# Substitutions in a minibinder against an Actinomycetes NUDIX hydrolase

The target is a NUDIX hydrolase from Actinomycetes.

Target sequence: MNREKIHQAKNFALYSESFSTPKSGEIRKISYVDQPGVAIAVPILQDGSIMLVEQWRPLIGQTLLECPGGKVEKGETPEMGLRRELSEEVGLRPATLRPLGHFYSSVGASTERIHCFVATDFSSADRSVKDKERITLKKFKEAELLDILRTTILPDGKTQIALTSYFSSKGI

Starting minibinder sequence: MEIYVPGNDDDDGVLLTADFEDLETGNKFTVEVYKDPDDPDEIVAVLVSANDVEYAKKMLREIYGEGVKIVEVR

In silico complex, binder last:
Amino acid sequence: MNREKIHQAKNFALYSESFSTPKSGEIRKISYVDQPGVAIAVPILQDGSIMLVEQWRPLIGQTLLECPGGKVEKGETPEMGLRRELSEEVGLRPATLRPLGHFYSSVGASTERIHCFVATDFSSADRSVKDKERITLKKFKEAELLDILRTTILPDGKTQIALTSYFSSKGI
Amino acid sequence: MEIYVPGNDDDDGVLLTADFEDLETGNKFTVEVYKDPDDPDEIVAVLVSANDVEYAKKMLREIYGEGVKIVEVR
């Protein structure tokens, strides 16, 4: 199918593309954003507690509770990108990354795929953190997070999905 | 003409500042993480403040490894 770039922004592009529907053969023209993948971690401490970050989100004017992670760069696997982002963002070096799976964040409008991992067995970070940053880390017992997830929805959807997937993997 | 923004290639500088809160216990601490200038595979955790120093040291060892160098300020 011919993909047409409608608009070029600094960090992404808007495309238009035509698709044939499988049953009718009718053409649907879809406008969408082509975006890199994202990888995020559920970091588990030795006592089973979960460590999350707070992230300022200017577009909604709020600080959100989130799983740490970031964009997967060209030529990286999701695991490689996550290890780099954890080191750069939080200074973490997990010995073990266990995949939970992936999902599409907004499949009708974006190609973005979000990969989720459980991260354990931390050690000293390598030197990849280069910029001075200020972050906030919050430690939760599993019961505290389960109570939150049962009574409301976290505003950051990828964090909600990763945590729910983690707890489901444990039969909770 | 525009100033090239140098990458922060200083291996000896501050890597990050972290404010940590344990919501169960109310324990809080702030750490500045530096790269060890004499060992590029290691970091130095400078504990800037804590309401329970022994708790903070325990958490820093769990987060950054049992061998992490911890320096108290004040």

All structures and binding outcomes here are computational predictions, and none has been measured.

## Aspartate in place of Asn8, alanine in place of Leu16

The variant with aspartate at 8 and alanine at 16 is predicted to have far less affinity than the starting design, which serves as the template. Binder Leu16, on the first strand, rests against target Val90 and Ile135, while loop residue Asn8 only grazes target Lys132. The variant cannot be placed reliably on the target. Lost hydrophobic contact at 16 is the likelier cause, though the substitutions are not tested separately.

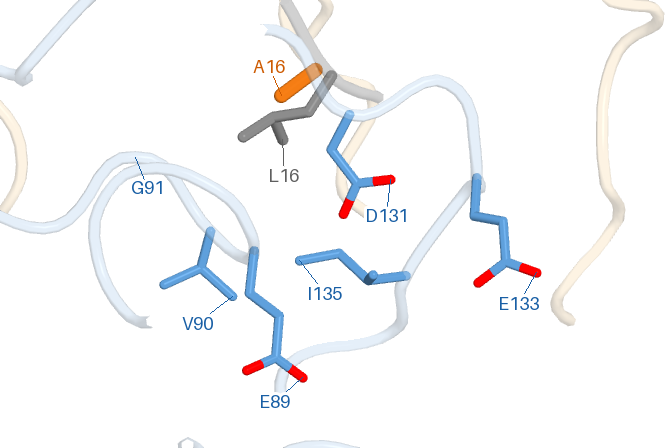
Alanine in place of Leu16 near target Val90 and Ile135, with the old side chain gray, the new one orange and target residues blue. The close-ups each come from a single predicted structure, whose polar contacts are dashed; the text follows the consensus of the predictions, so the two can differ.

## Aspartate in place of Glu42, asparagine in place of Gly65

With aspartate at 42 and asparagine at 65, the modelled interaction is undermined. In the template, Glu42 hydrogen-bonds to target Ser124, and Gly65 skims target Phe122, Ser123 and Ser124. No dependable complex emerges for the variant. The shorter acid may fall short of its partner, or asparagine may crowd a loop suited to glycine.

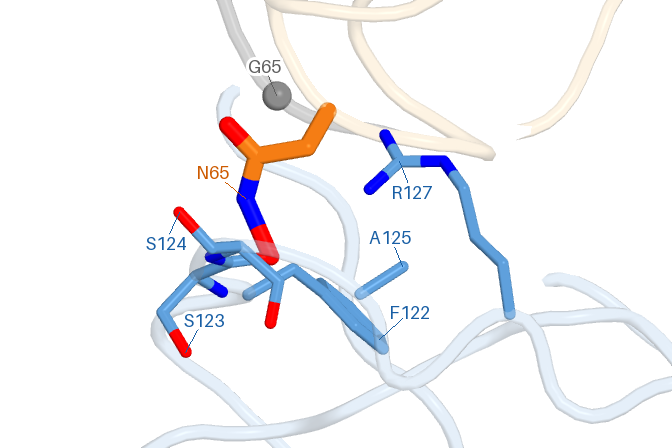
Asparagine in place of Gly65, beside target Phe122, Ser123 and Ser124.

## Glycine in place of Asp19

As a variant of the template, the design with glycine in place of Asp19 is a far weaker predicted binder. Binder Asp19 forms a salt bridge with target Arg134, and its backbone pairs with target Ile135 and Leu137, as neighbouring strands do in a sheet. The variant's binding mode is uncertain, but glycine removes the charge, and its flexibility may also loosen the strand.

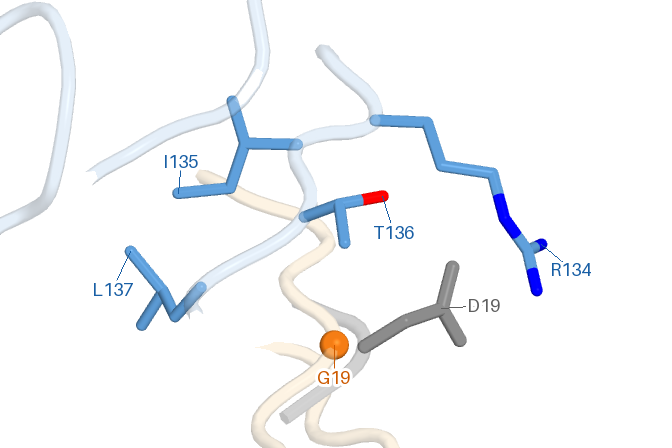
Glycine in place of Asp19, laid onto the earlier design's pose, with target Arg134 through Leu137.

## Methionine in place of Leu23

The variant with methionine in place of Leu23 is predicted to gain affinity. Leucine, in the loop after the binder's first strand, contacts target Phe140 and shares backbone hydrogen bonding with target Lys139. Methionine keeps these interactions and also lies against target Lys138 and Lys139. Its longer, unbranched side chain plausibly fits along the nonpolar stems of the lysines. This variant becomes the template.

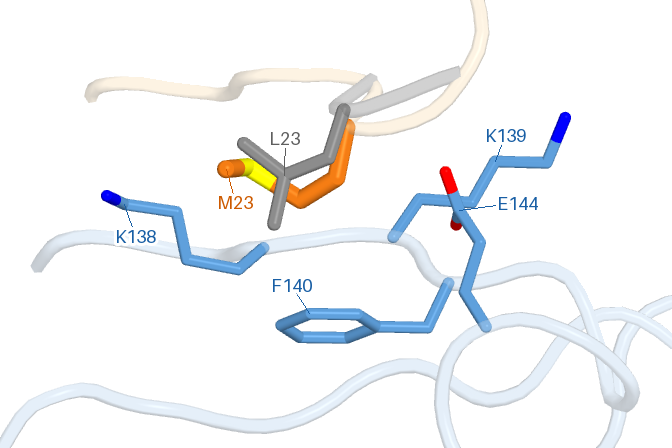
Methionine in place of Leu23, with target Lys138, Lys139 and Phe140.

## Aspartate in place of Glu24, methionine in place of Ile63

Due to aspartate at 24 and methionine at 63 together, the computed interaction is reinforced. Binder Asp24 retains the salt bridge to target Lys141, although in this model it lacks the backbone hydrogen bond to target Glu144 and sits near that residue's like charge. On the binder's helix, Met63 touches target Leu92 as isoleucine does, and elsewhere binder Phe20 gains contact with target Met51. These contacts do not show which substitution helps. Both enter the template.

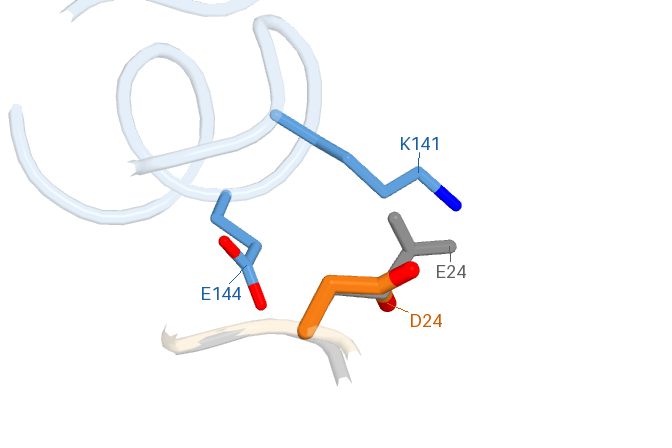
Aspartate in place of Glu24, with target Lys141 and Glu144.

## Tyrosine in place of Asp19, proline in place of Met23

Carrying tyrosine at 19 and proline at 23, the variant is expected to be a much weaker binder than the template. It has no trustworthy docked structure, and either substitution could be responsible. Tyrosine cannot replace the salt bridge to target Arg134, while proline lacks both methionine's reach and an amide hydrogen to offer the backbone of target Lys139.

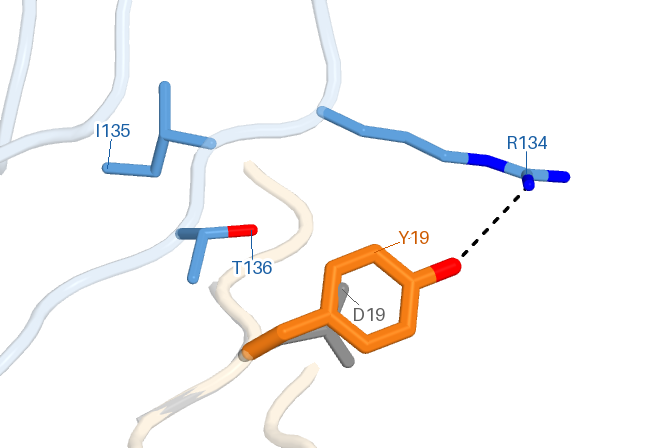
Tyrosine in place of Asp19, with target Arg134, Ile135 and Thr136.

## Alanine in place of Val14, lysine in place of Pro40

The variant with alanine at 14 and lysine at 40 is predicted to keep roughly the template's affinity. Binder position 14 brushes target Lys132 with either side chain, and position 40 makes no lasting contact. Elsewhere, a salt bridge appears between binder Asp11 and target Lys132, and another disappears between binder Glu21 and target Lys138. Both substituted loop sites seem peripheral, and the template is unchanged.

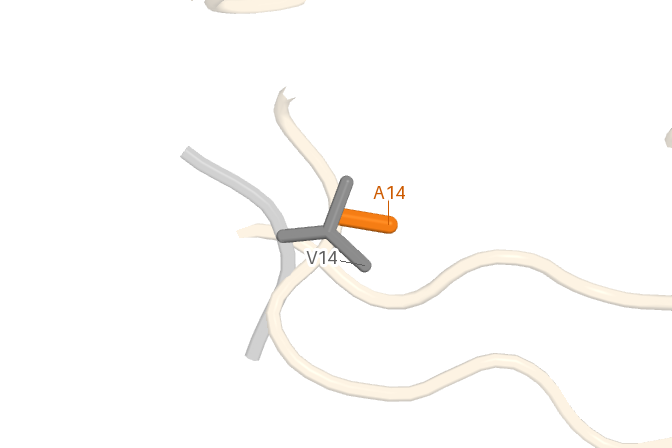
Alanine in place of Val14, with no target residue near enough to draw.

## Proline in place of Met23, glutamate in place of Asp24

With proline at 23 and glutamate at 24, the predicted interaction is severely undermined. The template's Met23 lies along target Lys138 to Phe140 and its Asp24 pairs with target Lys141, but the variant finds no convincing position. Glutamate makes that same salt bridge in earlier templates, so suspicion falls on proline and its inability to donate a backbone hydrogen bond.

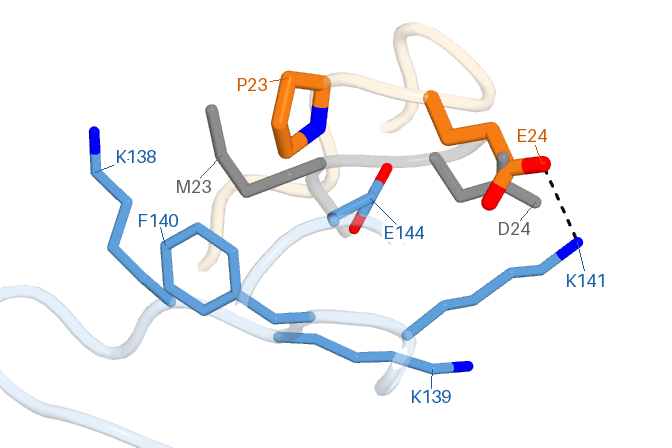
Proline in place of Met23 and glutamate in place of Asp24, with target Lys138 through Lys141 and Glu144.

## Valine in place of Leu15, phenylalanine in place of Glu62

The design with valine at 15 and phenylalanine at 62 is modelled as a far weaker binder than the template. Binder Leu15 has only glancing contact with target Lys130 and Asp131. Binder Glu62 leans on target Leu45 and Gln46 and hydrogen-bonds to the latter's backbone. A phenyl ring cannot make that bond and may be too bulky here, though without a reliable complex this remains an inference.

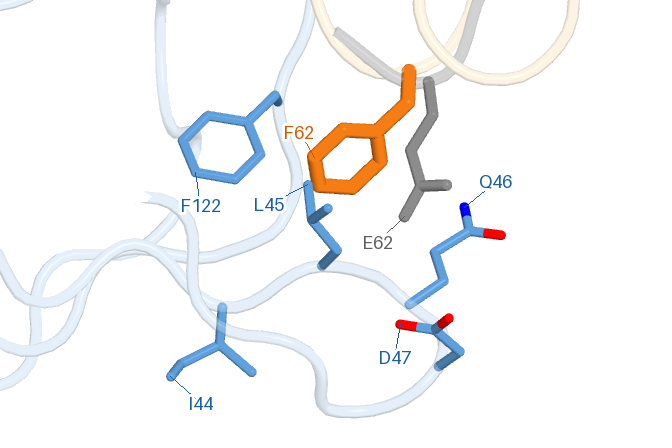
Phenylalanine in place of Glu62, laid onto the earlier design's pose, with target Leu45, Gln46 and Asp47.

## Tyrosine in place of Glu21, glutamate in place of Asp24

The variant with tyrosine at 21 and glutamate at 24 is expected to keep about the same affinity. Binder Tyr21 trades the salt bridge with target Lys138 for packing against target Thr136 and Lys138, while its backbone stays paired with target Leu137 and Lys139. Binder Glu24 holds the bridge to target Lys141 and regains the backbone bond to target Glu144. Gains and losses may cancel, and neither substitution is carried forward.

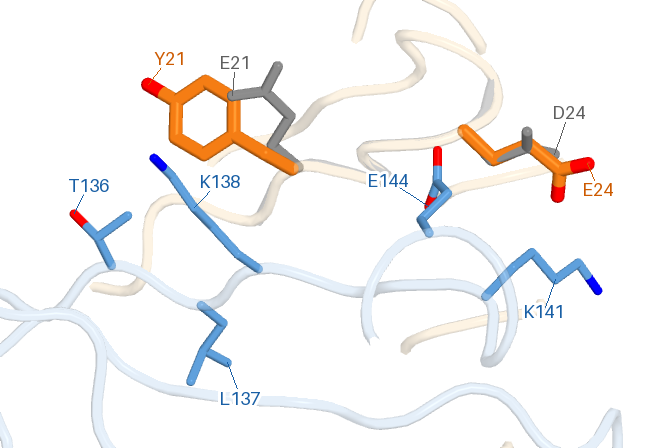
Tyrosine in place of Glu21 and glutamate in place of Asp24, with target Thr136, Lys138, Lys141 and Glu144.

## Isoleucine in place of Ala18, arginine in place of Lys35

Due to the combination of isoleucine at 18 and arginine at 35, the modelled interaction is reinforced. Binder Ala18 reaches only target Ile135, whereas isoleucine spans Ile135 and Leu137. Binder Arg35 just reaches target Arg127 and Ser128, where lysine has no persistent contact.

Elsewhere, binder Ile43 and Tyr64 settle against target Ser124, and Tyr64 against target Leu92. Binder Phe20 leaves target Met51, and binder Glu21 loses its bridge to target Lys138. Fuller hydrophobic packing at 18 is a plausible explanation, but it is not isolated. Both substitutions join the template.

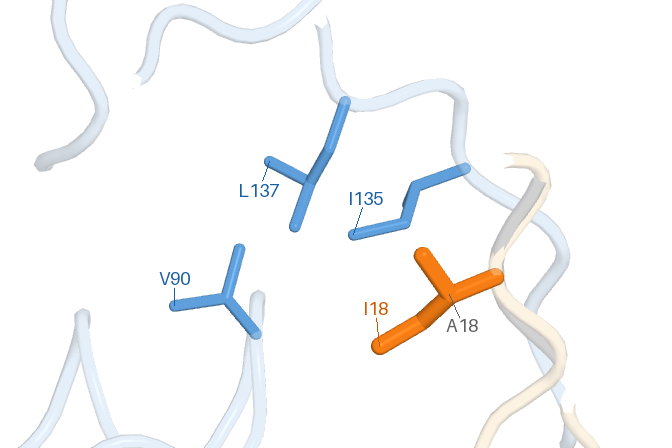
Isoleucine in place of Ala18, with target Val90, Ile135 and Leu137.

## Glutamate in place of Asp11, alanine in place of Val73

With glutamate at 11 and alanine at 73, the variant is predicted to be about as effective a binder as the template. Binder position 11 gives up a faint contact with target Lys132, and position 73, on the fourth strand, does not engage the target in either form. Neither appears to contribute much, and the template stays as it is.

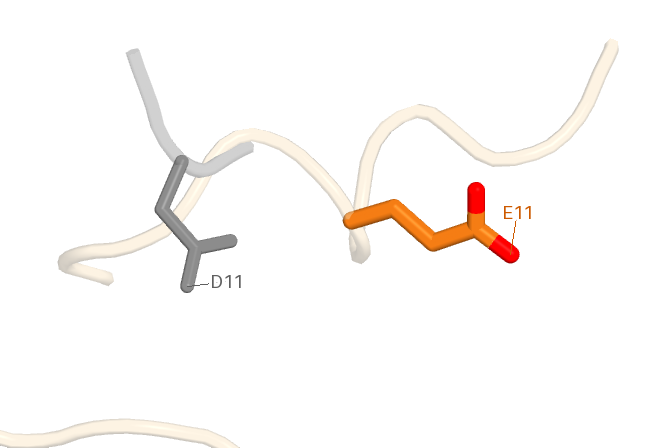
Glutamate in place of Asp11, with the old binder laid onto the new pose and no target residue close enough to draw.

## Serine in place of Thr17, tryptophan in place of Asp22

The variant with serine at 17 and tryptophan at 22 is predicted to lose much of the template's affinity. Binder Thr17 pairs its backbone with target Glu133 and Ile135 and touches target Arg134, while binder Asp22 forms a salt bridge with target Lys139. The variant's placement is unresolved. Serine favors strands less than threonine does, and tryptophan replaces a complementary charge with bulk, so both may contribute.

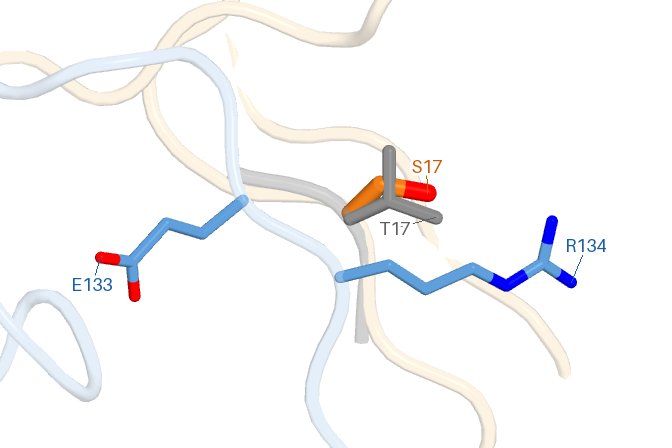
Serine in place of Thr17, laid onto the earlier design's pose, with target Glu133 and Arg134.

## Arginine in place of Leu16, valine in place of Met63

With arginine at 16 and valine at 63, the computed interaction is greatly undermined. Binder Leu16 nestles among target Glu89, Val90, Glu133 and Ile135. Arginine still touches Val90 and hydrogen-bonds to the target backbone from Ser87 to Glu89, but leaves Glu133 and Ile135. Binder Val63 keeps target Leu92 and loses target Met51, which Met63 reaches in this template.

Binder Leu15 gains contact with target Arg127, but binder Ile43 parts from target Ser124, and binder Tyr64 loses its hydrogen bond to target Val90. The new polar bonds apparently fail to repay the lost packing.

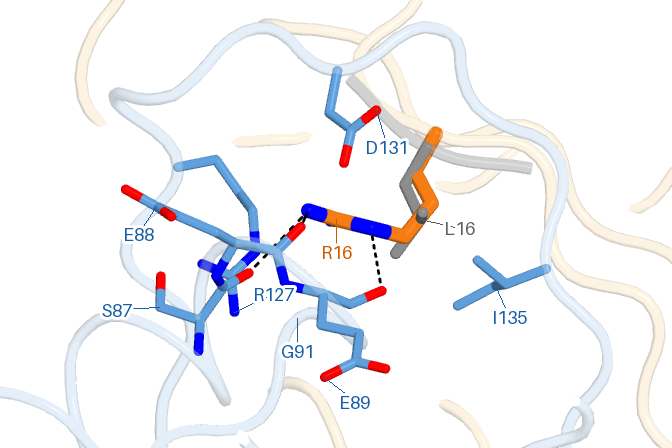
Arginine in place of Leu16, with target Ser87, Glu88, Glu89 and Ile135.

## Proline in place of Met23, lysine in place of Arg35

As a variant of the template, the design with proline at 23 and lysine at 35 is a weaker predicted binder. Binder Pro23 loses the backbone bond to target Lys139 and methionine's packing, leaving only marginal contact with target Lys139 and Glu144. Binder Lys35 loses arginine's light touch on the target. Binder Glu21 gains packing on target Thr136 and Lys138 and recovers its salt bridge, which may soften the loss. Every variant containing Pro23 fares worse, though always alongside another substitution.

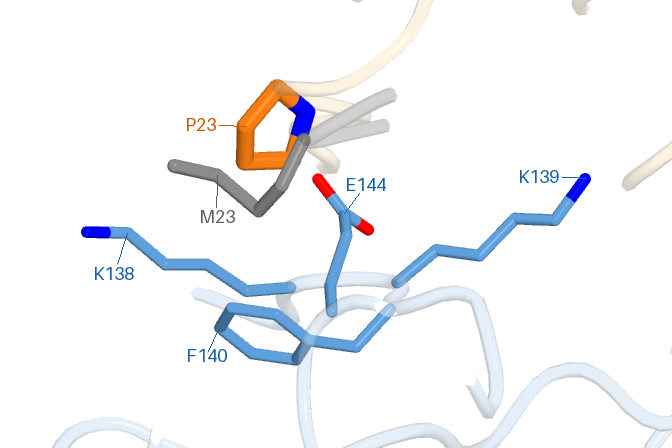
Proline in place of Met23, with target Lys138, Lys139, Phe140 and Glu144.

## Histidine in place of Asp11, valine in place of Ile18

The variant with histidine at 11 and valine at 18 is expected to keep approximately the template's affinity. Binder His11 drops the slight contact with target Lys132, and binder Val18 spans target Ile135 and Leu137 just as isoleucine does. Either beta-branched hydrophobic residue seems sufficient here. The template retains Asp11 and Ile18.

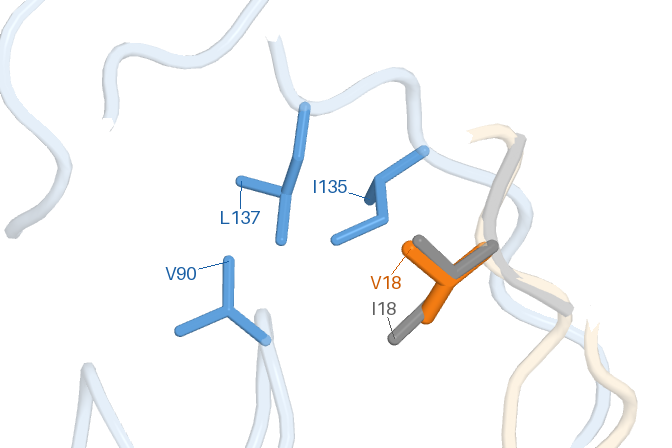
Valine in place of Ile18, with target Val90, Ile135 and Leu137.

## Glutamate in place of Asp19

Due to glutamate in place of Asp19, the predicted interaction is sharply undermined. The local contacts do not explain this: glutamate keeps the salt bridge to target Arg134 and the backbone pairing, and adds contact with target Thr136. Farther away, binder Leu16, Ile43 and Met59 lose contact with target Val90, Ser124 and Leu45, respectively. Accommodating the longer side chain may shift the binder enough to loosen these other sites.

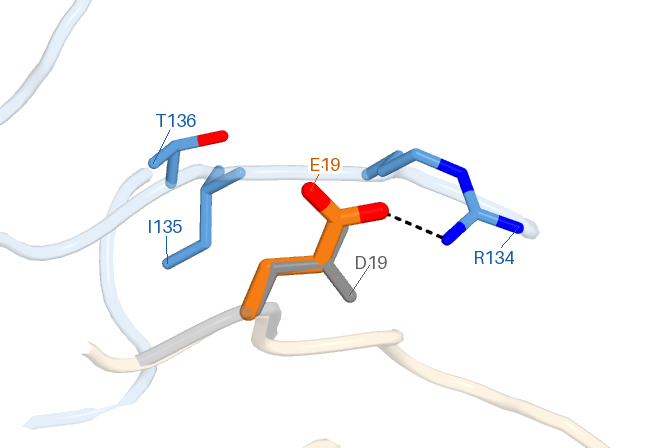
Glutamate in place of Asp19, with target Arg134, Ile135 and Thr136.

## Alanine in place of Val14, isoleucine in place of Leu16

The variant with alanine at 14 and isoleucine at 16 is predicted to lose a great deal of affinity. Binder Ile16 keeps target Val90 and Ile135 but no longer reaches target Glu89 or Glu133, while binder Glu21 regains its bridge to target Lys138. Binder Ala14 still grazes target Lys132 and is tolerated in an earlier variant, so the likelier cause is isoleucine's shape, which branches closer to the backbone than leucine's.

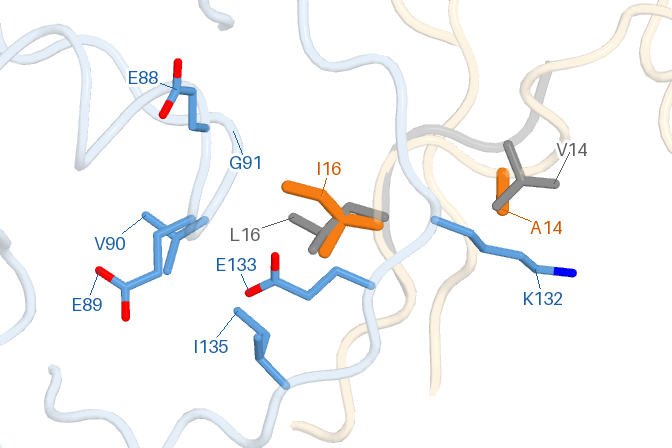
Isoleucine in place of Leu16 and alanine in place of Val14, with target Glu89, Val90, Lys132, Glu133 and Ile135.

## The resulting design

The best design overall is the template carrying Ile18, Met23, Asp24, Arg35 and Met63. It is predicted to bind far better than the starting design, and its interface is modelled with confidence.

Final sequence: MEIYVPGNDDDDGVLLTIDFEDMDTGNKFTVEVYRDPDDPDEIVAVLVSANDVEYAKKMLREMYGEGVKIVEVR

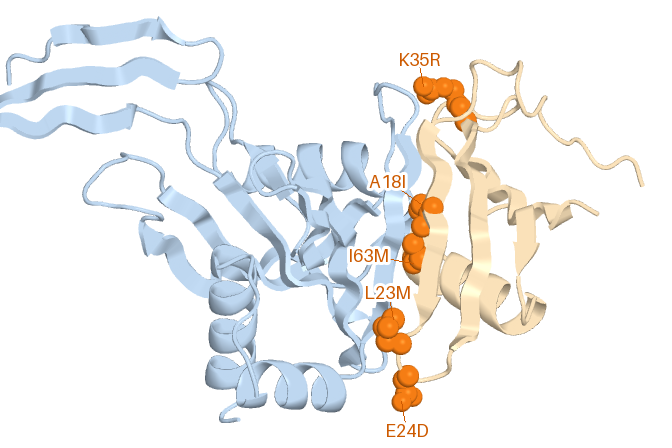
The whole final complex, with the target pale blue, the binder pale orange and the side chains that differ from the start as orange spheres.

## What this target wants from a binder

The predictions favor a binder whose first strand and following loop pair backbone to backbone with the target from Glu133 to Lys139. Along that strand they favor leucine at 16, against target Val90 and Ile135, and isoleucine or valine at 18, across target Ile135 and Leu137. Binder Phe20, never varied, continues this hydrophobic face. Methionine at 23 is the only gain traced to a single substitution.

Acidic binder residues complement the basic side chains along this stretch: Asp19 meets target Arg134, Asp22 meets target Lys139, and either acid at 24 meets target Lys141. Length matters as well as charge at 19, where only aspartate fares well among the residues tried. Position 21 appears more permissive, accepting tyrosine with its backbone pairing intact.

The binder's helix supplies a second patch. The favored design has Met59 and Glu62 against target Leu45, Met63 against target Met51 and Leu92, and Tyr64 hydrogen-bonded to target Val90 and Ser124. Binder positions 11, 14, 40 and 73 tolerate the substitutions tried, without predicted benefit.

The predictions argue against replacing Asp19 and, on the evidence of paired substitutions, against proline at 23 or a smaller, charged or beta-branched residue at 16. More tentatively, they disfavor large aromatic side chains in place of the acids at 22 and 62.